Side-chain chemistry at the interface of a minibinder and a mycobacterial protein

An exposed β-strand poses a chemical problem for a binder: its backbone offers hydrogen bonds, but the side chains around it mix oily surfaces with charges that are costly to bury. The site studied here, on a glyoxalase/bleomycin resistance/dioxygenase family protein from Mycobacteriaceae, presented such a strand, bearing both arginines and hydrophobic residues. All structures were computed, and every effect on binding described below came from a calculated assessment of the interface rather than from experiment.

The target sequence was: MVLYVPTALLDATAAFYAALLDVEPVTEKHSGGPMHYSVSSGLTGLTIECYPAGDRPATRTRLSFRGTTVRETVARLIAVDVEVKQTGKYRWEALDPAGNTVVLGGSTSYDRLTAPSGLTWADGHPPTRK

The 74-residue starting binder was: DYPDNIVSIEFESGGKKYSVNLAIREDGKYIVSVAEIKYEDSFELEKEYTADSKEEARRVFNEAVSVAFEIINQ

Folding the sequences together gives this model.
């Protein structure tokens, strides 16, 4: 997943997603491309790449992350001075340094993936665990 | 906790909302699914992948996220 960010915000944006995914950012350069950051989750294999936008429009998006570790993720973001707003009993919102909206959810969808069926749908059920 | 139980990313563009999900089934197989979310409790499954290993499932999940994100942001 590639995010194009203003060059001045590249380092800060990579650090945000590194904290979000609880990993260290990796500096990369592909043949013929600009230097960029890669942030890879050890838990899911999700890779977020932060590229300098240069003259192109910066990415404008709304991301929602759901999983069993949402409260730990919120705590990590707060610990690195990210402003995290609680917008519901099991929902938090933040802005990445480039102004993208990031939603962190502990909704019923959050808990479905621990169910014995092993499948998660938008209409899933809360897990029975803690 | 289940450390391997990180499980969906959702993204929204152009009035469409998609989720990409990683799950484990009772038989130990991993499922990667891509769905359009129509309403809060309604979805349309577009693609489903089954993997026998966590490493394969993680690669497929990352690829599925990247493809869907590129399409929705075009």
């Amino acid at each position: 997943m590639v995010l194009y960010v203003p060059t001045a915000l590249l380092d800060a944006t990579a650090a945000f997603y590194a904290a979000l995914l609880d990993v260290e950012p990796v500096t990369e350069k592909h043949s013929g491309g600009p230097m960029h950051y890669s942030v890879s989750s050890g838990l899911t294999g999700l890779t977020i790449e932060c590229y300098p936008a240069g003259d192109r429009p910066a990415t404008r998006t709304r991301l929602s992350f759901r999983g069993t570790t949402v409260r730990e993720t919120v705590a990590r973001l707060i610990a690195v001075d990210v402003e995290v707003k609680q917008t519901g009993k099991y929902r938090w919102e933040a802005l990445d340094p480039a102004g993208n909206t990031v939603v962190l959810g502990g909704s019923t969808s959050y808990d479905r993936l621990t169910a014995p069926s092993g499948l998660t749908w938008a209409d899933g059920h809360p897990p029975t665990r803690k | 906790d289940y450390p391997d139980n990180i499980v969906s990313i959702e993204f929204e563009s152009g009035g469409k909302k998609y989720s990409v999900n990683l799950a484990i089934r009772e038989d130990g197989k991993y499922i990667v699914s891509v769905a359009e979310i129509k309403y809060e409790d309604s979805f349309e499954l577009e693609k489903e992948y089954t993997a026998d290993s966590k490493e394969e499932a993680r690669r497929v999940f990352n690829e599925a996220v990247s493809v869907a994100f590129e399409i929705i942001n075009q």

The binder's first strand paired with the target through backbone hydrogen bonds, from Ser8 to target Arg66 and from Glu10 to target Ser64. Its helix lay against target Met1, Leu3 and the stretch from Gly42 to Thr47. Each mutant was made from, and compared with, the best design up to that point, the incumbent.

Swapping binder Val7 to Ala and Phe11 to Tyr was predicted to be damaging. Val7 had grazed target Thr44 and Arg66, and Phe11 had rested against target Leu63, but the mutant could not be placed with confidence. Either the loss of hydrophobic bulk or a hydroxyl beside the leucine could have been responsible.

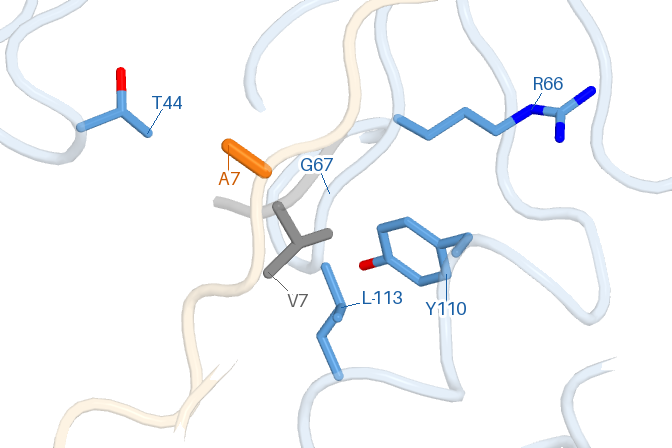
Val7 to Ala, laid onto the earlier pose near target Thr44, Arg66 and Gly67, with the old side chain gray, the new one orange and target residues blue. These views use one predicted model apiece and draw its polar contacts as dashes; the description keeps to bonds found in a majority of the models.

Changing binder Pro3 to Glu left the score essentially unchanged. Although the binder repositioned, neither residue kept a steady contact with the target, so the new charge had no evident partner.

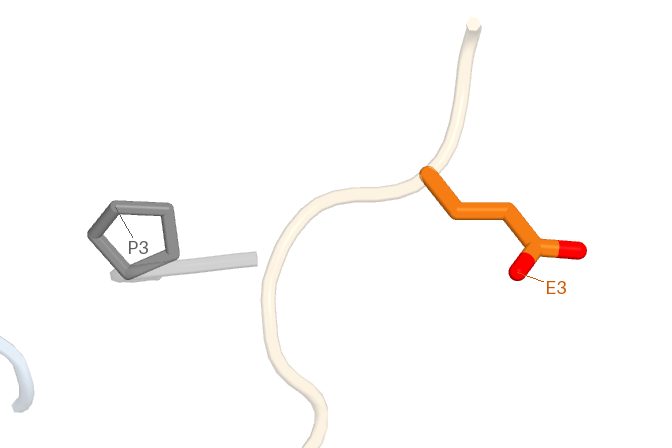
Pro3 to Glu, with the old binder laid onto the new pose and no target residue close enough to draw.

The binder swaps Ile6 to Leu and Phe61 to Leu were predicted to be tolerated. Position 6 remained peripheral, while Leu61 gave up the ring's contact with target Leu46 and only brushed Thr44. In the altered pose, binder Ile9 reached target Leu46, and Ala35 and Phe43 met target Tyr110 and Thr114, perhaps compensating.

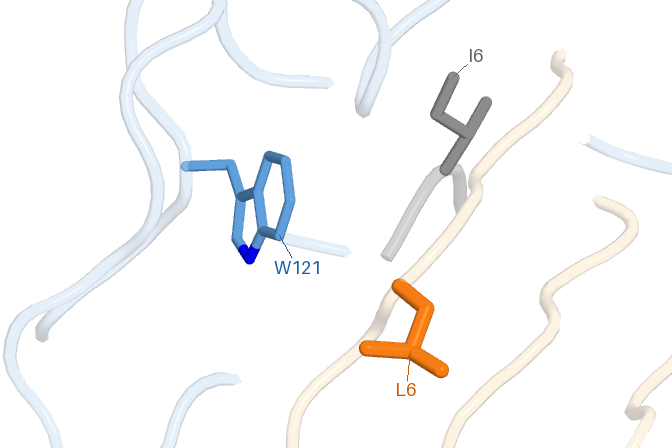
Ile6 to Leu near target Trp121, with the old binder laid onto the new pose.

With binder Glu12 changed to Ile, the mutant was less likely to bind, by the model. Glu12 had only lightly touched target Arg62, yet no reliable placement emerged without it. An acid near that arginine may have mattered more than so faint a contact suggested.

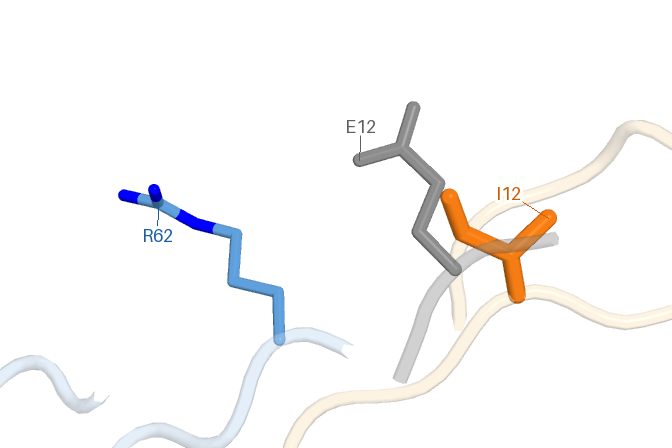
Glu12 to Ile beside target Arg62.

Binder Glu26 to Trp, together with Arg58 to Asn, made no appreciable difference to predicted affinity. Loop position 26 had no lasting target contact in either form. As the binder shifted, the shorter Asn58 still lay against target Thr44 and Gly45 but lacked the arginine's hydrogen bond to the Gly42 backbone, so that bond appeared dispensable.

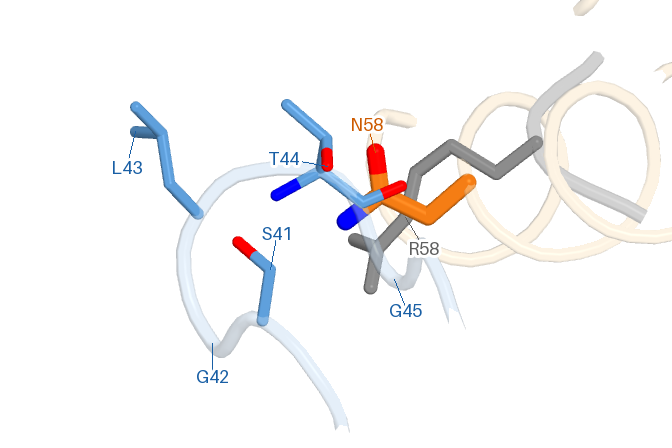
Arg58 to Asn beside target Gly42, Thr44 and Gly45.

When binder Ser33 went to Arg and Arg58 to Gln, the modelled interface improved. Arg33 leaned on target Trp121, as the serine had. Gln58 kept the contacts with target Thr44 and Gly45 and hydrogen-bonded to the backbone of Leu43 as well as Gly42, while the adjusted pose brought binder Phe11 against target Met1. An amide plausibly suited this exposed loop backbone, although the swaps could not be credited separately. Both were carried forward.

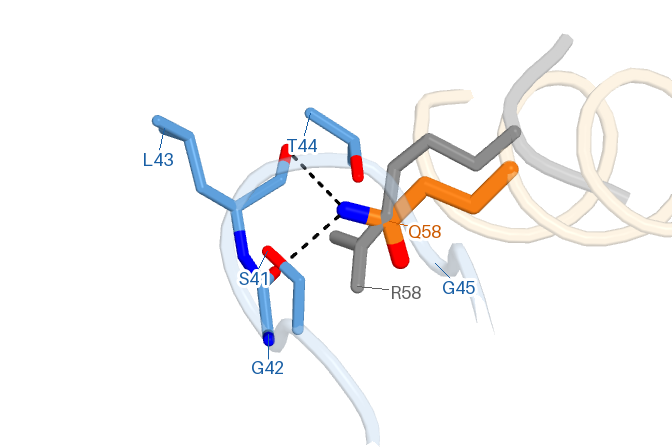
Arg58 to Gln beside the target loop at Gly42 and Leu43.

A mutant with binder Tyr2 to Asn and Glu10 to His scored level with the new incumbent. Tyr2's faint contact with target Arg112 disappeared. His10 lost the salt bridge to target Arg66 but preserved the backbone pairing with Ser64, which needs no particular side chain. The binder moved, its Phe43 gaining target Leu113 and its Phe11 leaving target Met1.

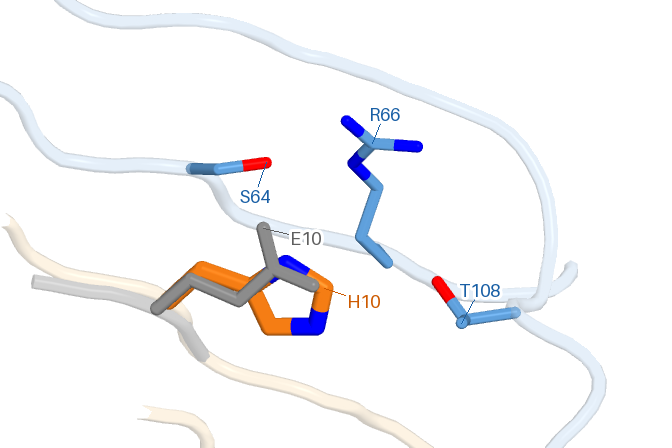
Glu10 to His near target Ser64, Arg66 and Thr108, with the old binder laid onto the new pose.

Swapping binder Glu10 to Trp and Asp41 to Lys was predicted to be tolerated. Trp10 likewise kept the pairing with target Ser64 without the salt bridge, and Lys41 brought a like charge close to target Arg112, where Asp41 had made no steady contact. Rearranged packing may have offset these costs: binder Ile9 traded target Met1 for Leu46, and binder Phe43 met target Leu113.

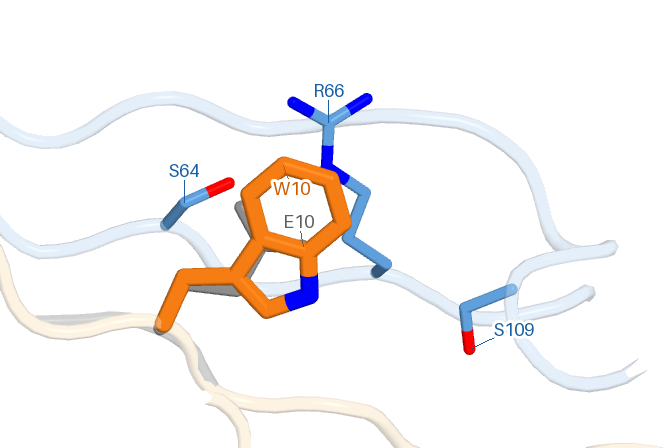
Glu10 to Trp near target Ser64, Arg66 and Ser109, with the old binder laid onto the new pose.

Binder Tyr2 to Asp with Glu48 to Asp was neutral by the score. Position 2 lost its glancing contact with target Arg112, and in a displaced pose Asp48 formed a backbone hydrogen bond with target Trp121, where Glu48 had no regular partner. These peripheral changes brought no net gain.

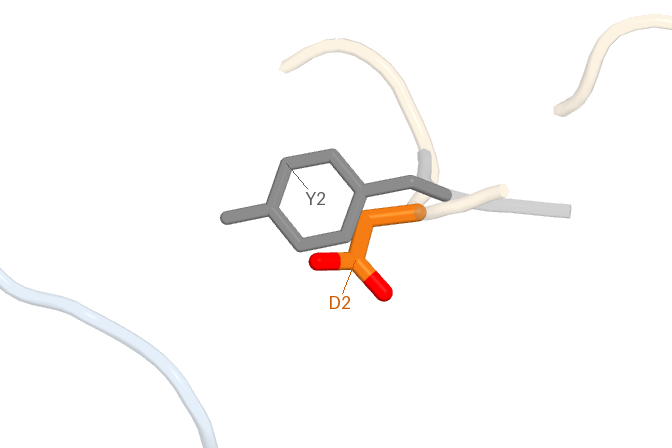
Tyr2 to Asp, with the old binder laid onto the new pose and no target residue within drawing range.

Changing binder Glu10 to Tyr and Glu12 to Leu was expected to reduce affinity. The backbone pairing with target Ser64 and Arg62 survived a change of pose, and Tyr10 lay along target Arg66, but the salt bridges to both arginines vanished. Since position 10 had accepted other aromatics and Ile12 alone had been unfavorable, losing Glu12 was the likelier cause, though this mutant did not isolate it.

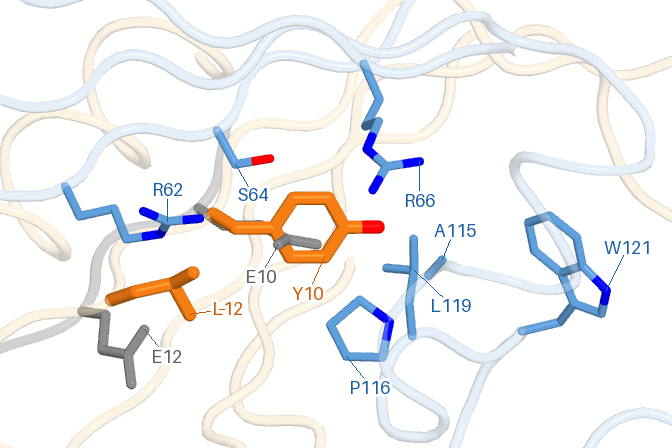
Glu10 to Tyr and Glu12 to Leu near target Arg62, Ser64 and Arg66.

On swapping binder Phe69 to Leu, the modelled interface deteriorated sharply. The ring had nestled among target Met1, Leu3, Thr61 and Leu63, and without it the model found no convincing arrangement. Leucine is also hydrophobic, so this patch probably required the size or flat shape of the ring.

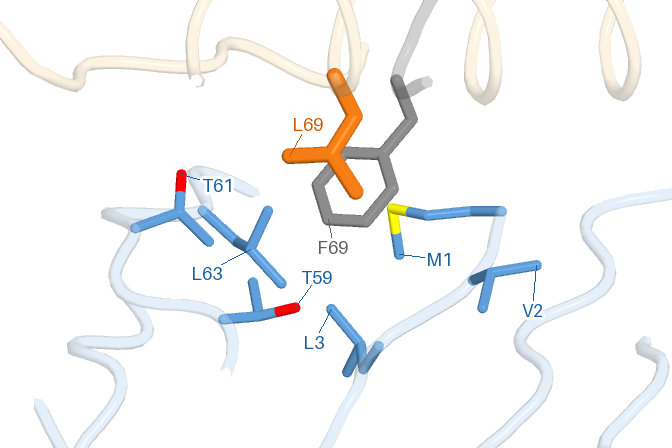
Phe69 to Leu among target Met1, Leu3, Thr61 and Leu63.

Binder Asn5 to Leu was predicted to be advantageous. Asn5 had merely skimmed target Arg66, whereas Leu5 settled against both Arg66 and Tyr110, presumably because an arginine's aliphatic stem and a tyrosine ring offer nonpolar surface. The binder shifted: its Tyr2 met target Pro116, its Glu40 formed a backbone hydrogen bond with target Arg112, and its Glu10 exchanged the Arg66 salt bridge for a hydrogen bond to target Ser109. Despite binder Phe11 losing target Met1, this mutant became the incumbent.

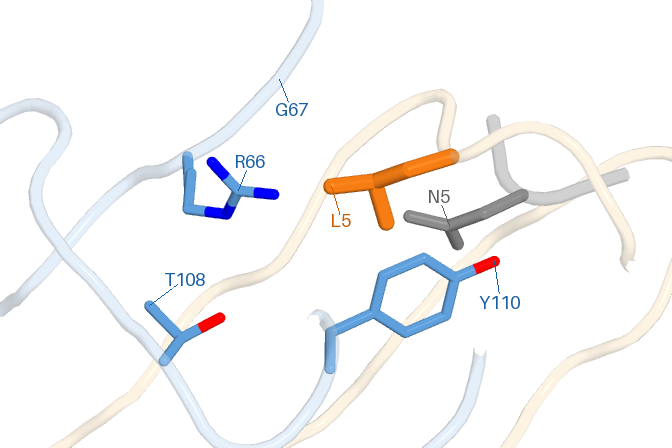
Asn5 to Leu near target Arg66 and Tyr110.

The mutant carrying binder Val7 to Leu and Ala35 to Tyr was superior by the score. Leu7 retained the valine's contact with target Thr44, and Tyr35 reached target His125, where alanine had made no steady contact. Added bulk may have filled space, though neither swap was tested alone. The pose changed at the cost of the hydrogen bonds to target Ser109 and Arg112 and of binder Phe43's contact with target Leu113. Both swaps were retained.

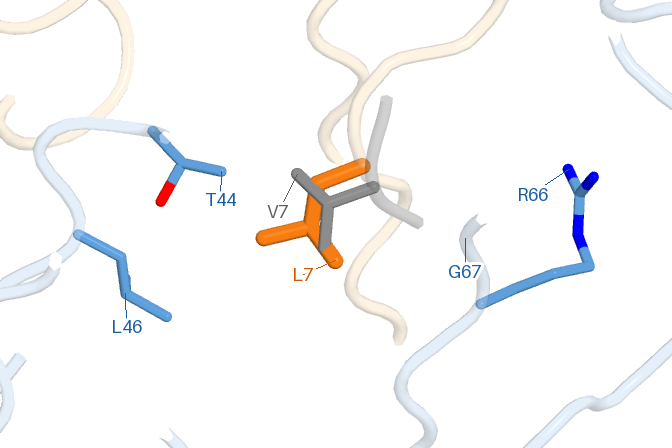
Val7 to Leu near target Thr44, Leu46 and Arg66.

Binder Ser8 to Gln with Gln58 to Lys left predicted affinity about where it was. Gln8 kept the backbone bond to target Arg66 and added side-chain contact with it. Lys58 still touched target Thr44 and Gly45 and bonded to the Gly42 backbone, but not to Leu43. The gain and loss may have cancelled, or both may have been minor.

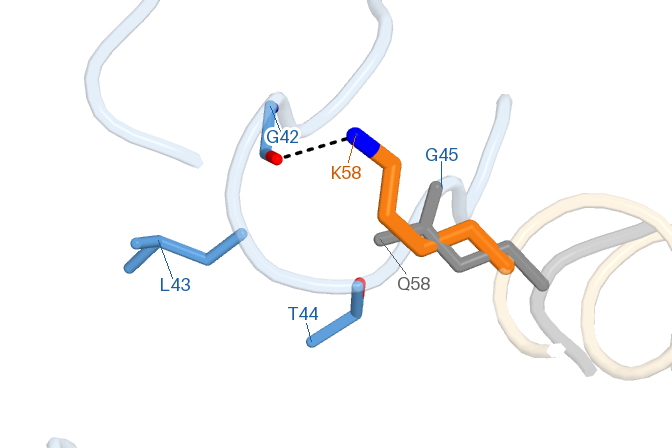
Gln58 to Lys beside target Gly42, Leu43, Thr44 and Gly45.

Returning binder Leu5 to Asn while changing Val65 to Ile gave a mutant inferior by the score. In this incumbent Leu5 only grazed the target around Arg66, as did Asn5, and Ile65 touched target Met1 and Leu46 just as valine had. The binder moved, and its Glu10 regained the salt bridge to target Arg66. The contacts did not explain the decline, which agreed with the earlier preference for Leu5 but could also have reflected Ile65.

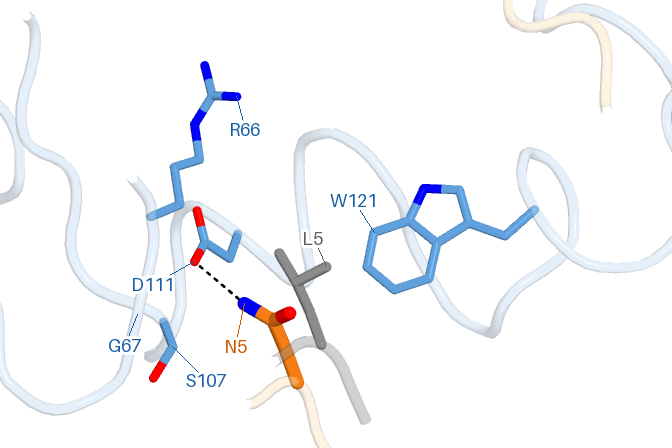
Leu5 to Asn near target Arg66, Gly67 and Asp111.

Swapping binder Pro3 to Glu and Tyr35 to Ile was expected to enhance affinity. Pro3 had rested on target Trp121, whereas Glu3 only brushed target Tyr110. Position 35 left target His125 for Tyr110 and Leu113, a hydrophobic helical face suited to isoleucine. In the new pose, binder Ile37 met target Ser109, and binder Glu10 hydrogen-bonded to that serine's side chain and backbone. Ile35 seemed the likelier contributor, but Glu3 had been neutral only in an earlier background, so the credit remained uncertain. Both swaps were kept.

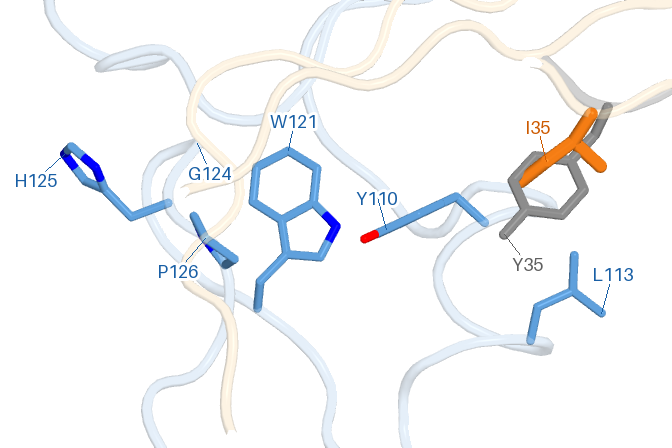
Tyr35 to Ile near target Tyr110, Leu113 and His125.

This mutant was the best design overall, far superior to the start by the score and with a confidently predicted interface. It differed from the start by Glu3, Leu5, Leu7, Arg33, Ile35 and Gln58.

Its sequence was: DYEDLILSIEFESGGKKYSVNLAIREDGKYIVRVIEIKYEDSFELEKEYTADSKEEAQRVFNEAVSVAFEIINQ

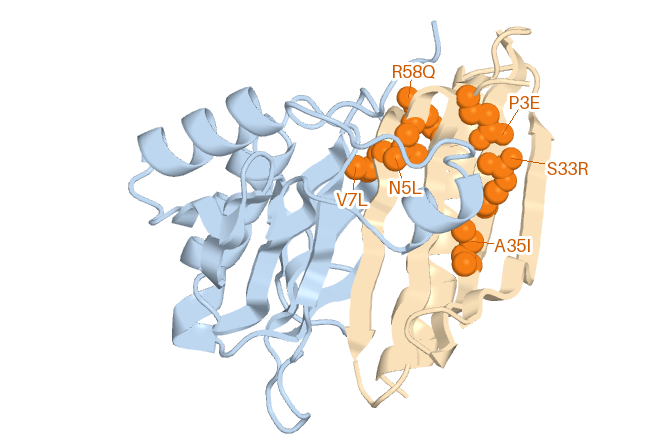
The final complex, with the target pale blue, the binder pale orange and side chains that differ from the start as orange spheres.

The predictions favored a binder that paired its backbone at positions 8, 10 and 12 with target Arg66, Ser64 and Arg62, and surrounded that pairing with hydrophobic packing. The clearest preferences were for the Phe69 ring against target Met1 and Leu3, an acid at 12 near target Arg62, and Leu5 against target Arg66 and Tyr110. Paired swaps gave weaker support for Leu7 by target Thr44, Ile35 on target Tyr110 and Leu113, and Gln58 at the backbone of target Gly42 and Leu43. Binder Ile9, Phe11 and Val65 supplied further nonpolar contact, while position 10 accepted varied side chains. The changes to avoid, by the model, were shrinking Phe69 to Leu, making position 12 aliphatic, and combining Ala7 with Tyr11 or Asn5 with Ile65.